The starting design is a helical minibinder of 87 residues, directed against the cyclin pch1 from Harpellales.

Target sequence: MSCEQWIFCKDDLFNTPSIIDGSTFDQEWEQRYKGINFIHKVIRQLKLPQVVATTASVYFNRFYMRKSLTEFHPYDIAGTVLFLSSKVEEKAVGLTGISHACAQVGAQASLPLDDKSVLTWKNLILKNEPLVMEMNCFDLVPIHPYENIMATLSNLKRNF

Starting binder sequence: MTMYLKFIKENKMSEEEERRFFEAGAYALLILYENGFDVDSLTEEDFKERLSKYAPDATEKEIKALYKILTNPKEYYFLMFLIMMMN

In silico complex, binder last:
């Protein structure tokens, strides 16, 4: 019987690309959390609304259901999904703004806008953005946390 | 292992018990959403009272586990990830 709900599909947690590549579950989840925490640090620095962080987190989690953390560093993808999320949520800061904030969070220091790491981040985000969109199946419509919660509750009720 | 998965394993939950616990977890996230995602202002007593209205079958042990999950950022994000998997 095909799995249509999370409870019936929890085995997918243990068969992610990262685990297939040799990571343990705990190693994978630690790396995922580092990326999520990076998203929130950048959001706080840019004073972006929380909805940008939640949408970025959805894109981040979907990406790593299809790609391995051994191939794509969580900070690189975190910055990329933030750039995408800011545009989707109509809170765009621009590539330079996102890249500068990512560079400062990564360095744990204030940096000038012309720092070499800002350019590195710009190139990284532009390189990865098409892949992030593809791995999200170009389904970029925002999924609000409330809507996810209510959809989950509705699905559980329907299958009883 | 996450707090959520550890709780399920240690209590040897049946499939039906896991579904009810997951449902209670979704209501726990709803309570946090209603609180503006301000976990610091959400007391365990307020959480228990509100969760018992949404999920009257939740045990005291389950309520305590969910409160601990909501107040730990790493565990909270894991529960949100599980919600994403349902959609």
């Amino acid at each position: 019987m095909s799995c249509e709900q999370w409870i019936f599909c929890k085995d997918d947690l243990f068969n992610t690309p990262s685990i297939i590549d040799g990571s343990t579950f705990d190693q994978e989840w630690e790396q995922r959390y580092k990326g999520i925490n990076f998203i929130h640090k950048v959001i706080r620095q840019l004073k972006l609304p929380q909805v940008v962080a939640t949408t970025a987190s959805v894109y981040f989690n979907r990406f790593y259901m299809r790609k391995s953390l051994t191939e794509f560093h969580p900070y690189d993808i975190a910055g990329t999904v933030l750039f995408l999320s800011s545009k989707v949520e109509e809170k765009a800061v621009g590539l330079t703004g996102i890249s500068h904030a990512c560079a400062q969070v990564g360095a744990q220091a204030s940096l000038p806008l012309d720092d070499k790491s800002v350019l590195t981040w710009k190139n990284l985000i532009l390189k990865n953005e098409p892949l992030v969109m593809e791995m999200n199946c170009f389904d970029l419509v925002p999924i609000h946390p409330y809507e996810n919660i209510m959809a989950t509750l509705s699905n559980l009720k329907r299958n009883f | 292992m996450t707090m959520y998965l550890k709780f399920i394993k240690e209590n040897k939950m049946s499939e039906e018990e896991e579904r009810r616990f997951f449902e209670a977890g979704a209501y726990a996230l709803l309570i946090l959403y209603e609180n503006g995602f301000d976990v610091d202002s959400l007391t365990e007593e307020d959480f228990k009272e509100r969760l018992s209205k949404y999920a009257p079958d939740a045990t005291e042990k389950e309520i305590k586990a969910l409160y601990k999950i909501l107040t730990n950022p790493k565990e909270y994000y894991f529960l949100m990830f599980l919600i994403m998997m349902m959609n």

Two binder helices form most of the interface. Helix 2 lies along the target from Pro145 to Phe160, while helix 5 sets the binder's Tyr77, Phe78 and Phe81 against a largely nonpolar surface around the target's Trp29. The structures and the outcomes, whether binding improves, weakens or holds steady, are all computational predictions rather than measurements. Every trial is compared with the baseline, the best design up to that point.

The first trial, F37W, ranks higher than the starting design. This binder loop residue rests against the target's Pro145 both before and after the edit. Proline rings stack well on aromatic faces, and the broader indole may offer a better one. Trp37 joins the baseline.

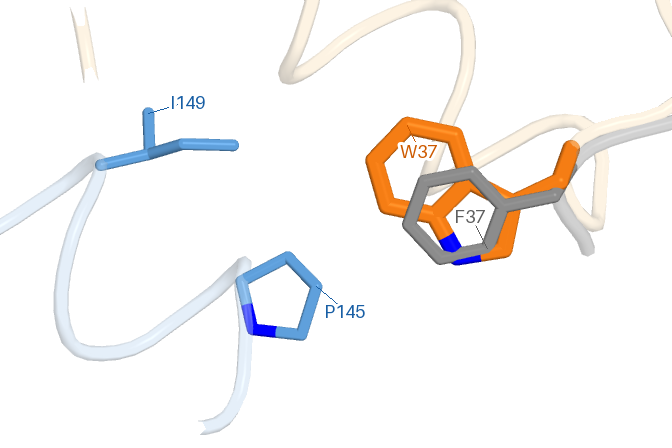
F37W beside the target's Pro145 and Ile149, with the old side chain in gray, the new one in orange and target residues in blue. Dashes in these pictures mark polar contacts in a single prediction; only those that persist from model to model count as bonds in the text.

F81L ranks far lower. In helix 5, Phe81 reaches the target's Leu13, Trp29, Asn61 and Met65. Leucine keeps Asn61 and finds Ser57 but loses the nonpolar partners, which suggests that this site needs the reach and flat face of a ring.

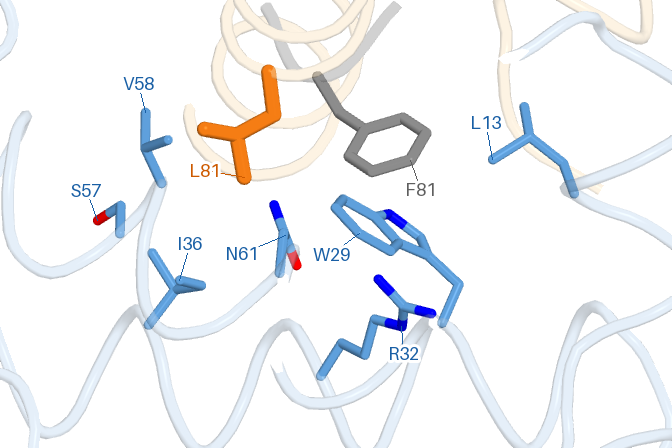
F81L among the target's Leu13, Trp29, Ser57 and Asn61.

The double edit E23M/M84Y is computed to be favorable. In helix 2, Glu23 meets only the target's Leu156, whereas methionine extends to Leu153, Lys157 and Phe160 as well. In helix 5, tyrosine keeps Met84's contacts with the target's Pro145 and Asn148 and adds Thr54 and Val58. Both edits cover more nonpolar surface, so either could be responsible, and both are carried forward.

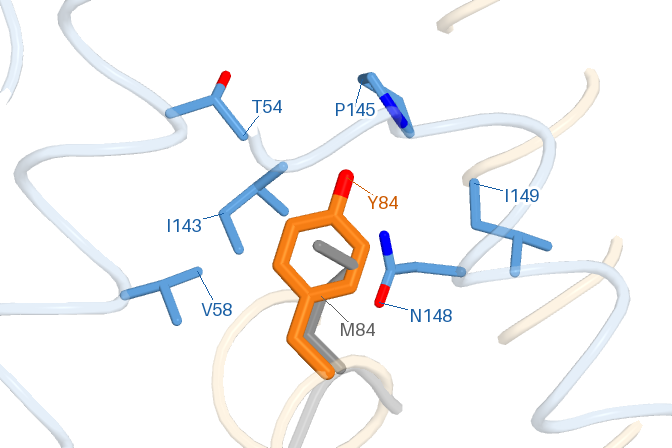
M84Y with the target's Thr54, Val58, Pro145 and Asn148.

With M85L, the design ranks lower. Met85, at the end of helix 5, lies against the target's Asn61 and Arg62, while leucine contacts Cys9 and Met65 instead. The flexible, unbranched chain of methionine may simply fit this spot better.

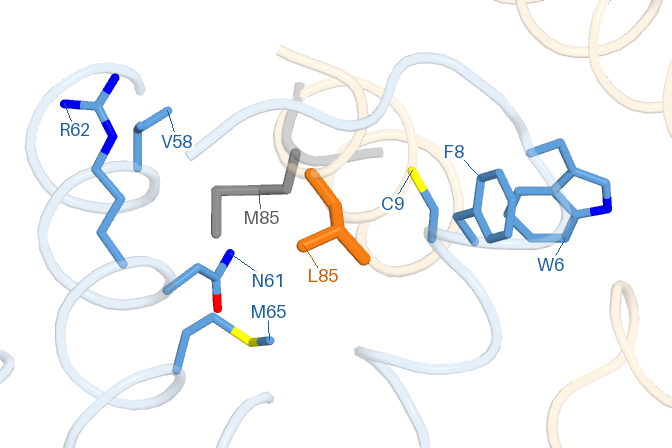
M85L near the target's Cys9, Asn61, Arg62 and Met65.

A26V is computed to be strongly unfavorable. Ala26 in helix 2 touches the target's Leu153, and valine adds Ile149 and Thr152. Elsewhere, however, the backbone hydrogen bond between binder Ile83 and target Thr152 disappears. A branched side chain probably crowds the closely spaced helices, so extra contacts need not mean a better fit.

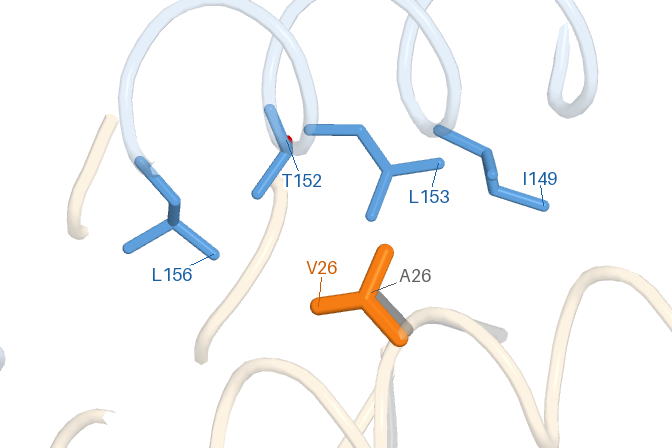
A26V facing the target's Ile149, Thr152 and Leu153.

F78I also ranks far lower. Phe78 in helix 5 nestles among the target's Leu13, Phe25 and Trp29. The isoleucine variant cannot be placed reliably on the target, so its contacts are unknown, though losing a ring from this aromatic cluster is a plausible cause.

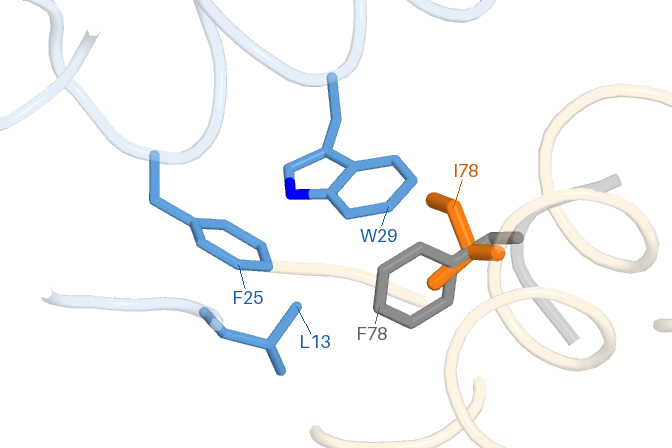
F78I at the target's Leu13, Phe25 and Trp29.

Y84F/N87Q leaves the ranking essentially unchanged. Phenylalanine retains the contacts of Tyr84 and adds the target's Ile149, hinting that the hydroxyl is dispensable. At the binder's C terminus, Asn87 only grazes the target's Asn155, while glutamine hydrogen-bonds to Thr152. The pair brings no clear benefit and is not kept.

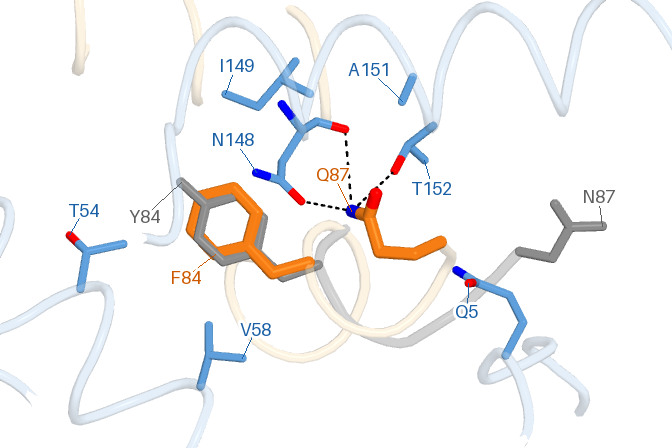
Y84F/N87Q with the target's Thr54, Val58, Ile149 and Thr152.

The triple edit F22W/Y77H/N87L ranks far below the baseline. Phe22 in helix 2 leans on the target's Thr152 and Leu156, but tryptophan finds no consistent partner. His77 preserves the tyrosine's contacts with the target's Tyr33, Ile36 and His40, and residue 87 remains marginal. The loss at position 22 is the most visible change, although the trial does not isolate it.

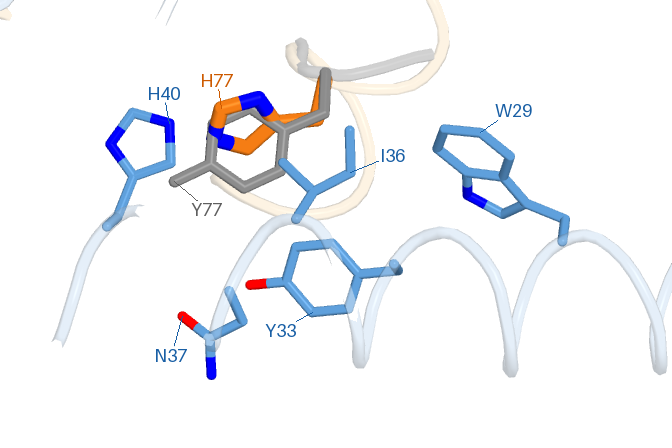
Y77H against the target's Tyr33, Ile36 and His40.

T2F proves strongly unfavorable in the calculation. Thr2, in the binder's N-terminal loop, touches the target's Phe25, and phenylalanine reaches Trp29 too. Meanwhile, binder Lys74 loses Trp29, and the backbone of binder Met1 loses its hydrogen bond to the target's Asp26. The added ring may be intruding on a surface that is already well occupied.

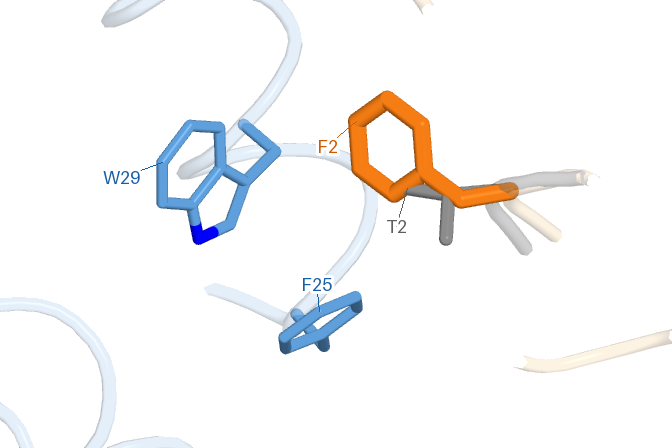
T2F next to the target's Phe25 and Trp29.

W37F/Y84M, which restores two starting residues, ranks lower. Phe37 fails to hold the tryptophan's contacts with the target's Gln50 and Pro145, and Met84 keeps Asn148 but gives up Thr54, Val58 and Pro145. Taken together, the larger aromatic residues appear to help on this side of the interface.

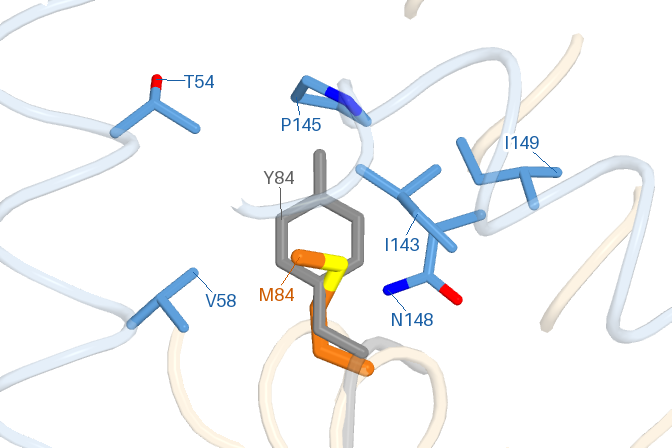
Y84M with the target's Thr54, Val58, Pro145 and Asn148.

M80E/I83V/Y84F, all in helix 5, ranks higher. Residue 80 only brushes the target's Thr54, whether methionine or glutamate. Val83 gives up the isoleucine's nonpolar contacts with the target's Ile149 and Thr152 but keeps the backbone hydrogen bond to Thr152. Phe84 adds the target's Ile143 and Ile149, hydrophobic neighbors that suit a ring without a hydroxyl. Since Y84F brought no gain when paired with N87Q, the credit cannot be assigned to it alone. All three edits enter the baseline.

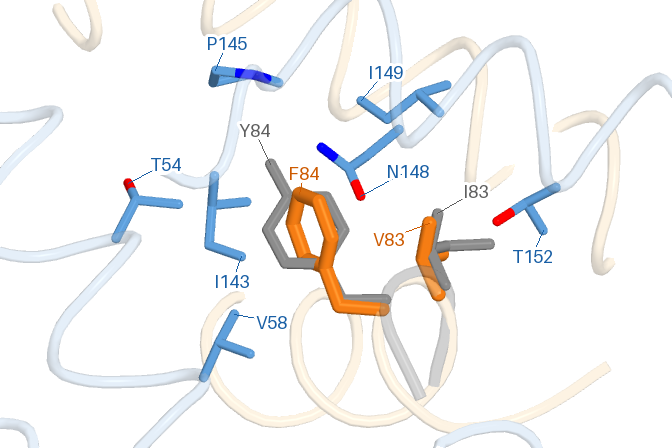
I83V/Y84F among the target's Ile143, Pro145, Ile149 and Thr152.

K74F is computed to be unfavorable. Lys74 in helix 5 lays its aliphatic chain against the target's Trp29 and Tyr33 and forms a salt bridge with Glu30. Phenylalanine keeps both aromatic neighbors but cannot pair with the acid, which likely explains the decline.

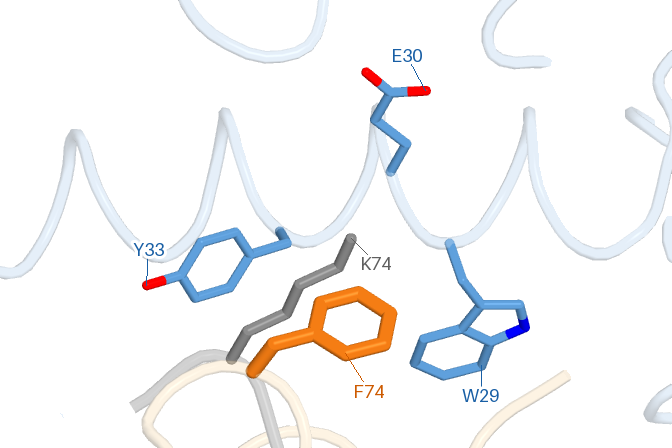
K74F with the target's Trp29, Glu30 and Tyr33.

For M23A/K74L/N87Q, the ranking is far lower. Alanine scarcely reaches the target's Leu153 and Leu156, which Met23 covers, and loses Lys157. Leu74 keeps the target's Tyr33 but loses Trp29 and the Glu30 salt bridge, while residue 87 shifts from Ile7 to Thr152 on the target. Both of the first two edits could contribute to the fall.

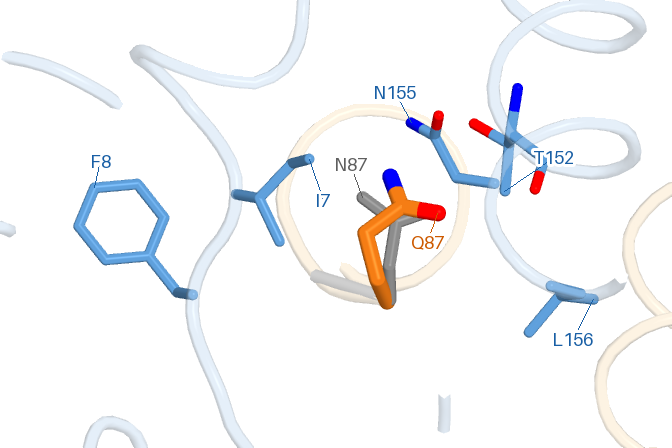
N87Q near the target's Ile7 and Thr152.

E18W/R19F/F78M likewise ranks far lower. In helix 2, Trp18 exchanges the glutamate's salt bridge with the target's Lys10 for contact with Trp6, and Phe19 meets the same target residues as arginine, Leu156 and Phe160. Met78 keeps the target's Phe25 and Trp29 but misses Leu13. The effects cannot be separated, but the result agrees with F78I in suggesting a need for the ring.

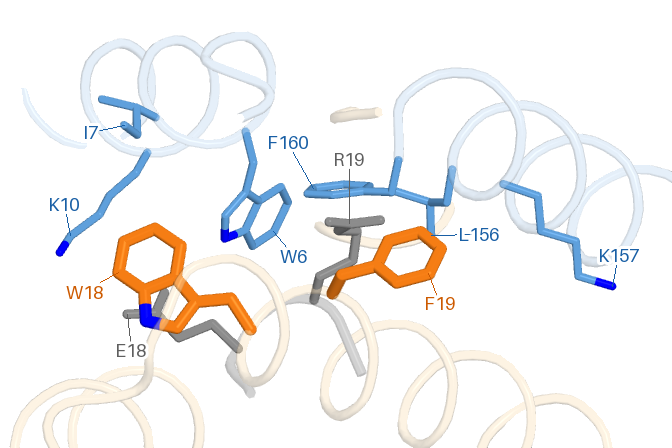
E18W/R19F with the target's Trp6, Lys10, Leu156 and Phe160.

R19Q/L29I is computed to be unfavorable. Glutamine, shorter than Arg19, retains the target's Phe160 but not Leu156. Ile29, also in helix 2, sits more closely against the target's Ile149 than leucine does, yet the binder's Tyr33 loses both Ile149 and Pro145. Either the shortened chain or the new branching near the helix backbone might be responsible.

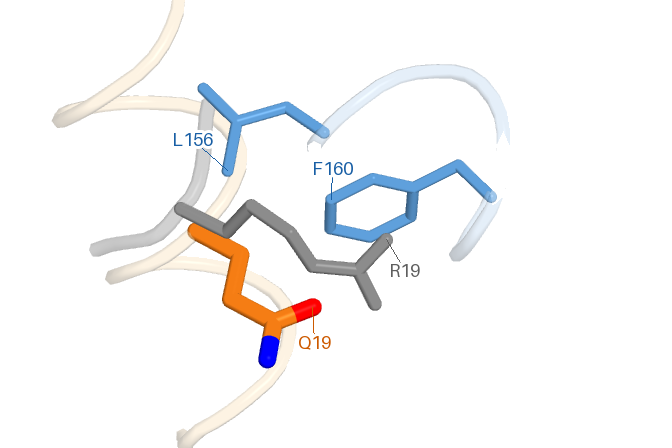
R19Q beside the target's Leu156 and Phe160.

The best design overall is therefore the baseline established by M80E/I83V/Y84F. Relative to the start it carries E23M/F37W/M80E/I83V/M84F, ranks far higher and has a confidently predicted interface.

Final binder sequence: MTMYLKFIKENKMSEEEERRFFMAGAYALLILYENGWDVDSLTEEDFKERLSKYAPDATEKEIKALYKILTNPKEYYFLEFLVFMMN

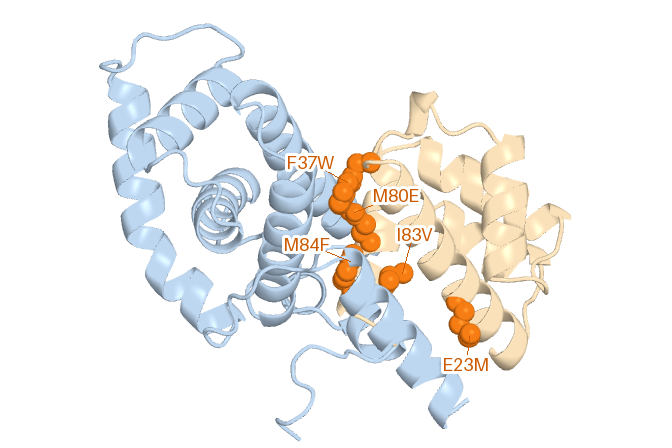
The final complex, with the target in pale blue, the binder in pale orange and side chains that differ from the start as orange spheres.

For this target, the predictions favor an aromatic core, with binder Phe78 and Phe81 set against the target's Leu13 and Trp29. Around the target's Pro145 they favor tryptophan at binder position 37 and, in the combinations tried, phenylalanine or tyrosine at 84. Along the target's Thr152 to Lys157, the preferred designs have Phe22, a long nonpolar Met23 and a small Ala26. Met85 is worth retaining, as are the charged partners for the target's Glu30 and Lys10: binder Lys74 and, on weaker evidence, Glu18. The changes to avoid are aliphatic replacements for the core rings, added bulk at binder positions 2 and 26, and the exchange of a salt bridge for a purely hydrophobic contact.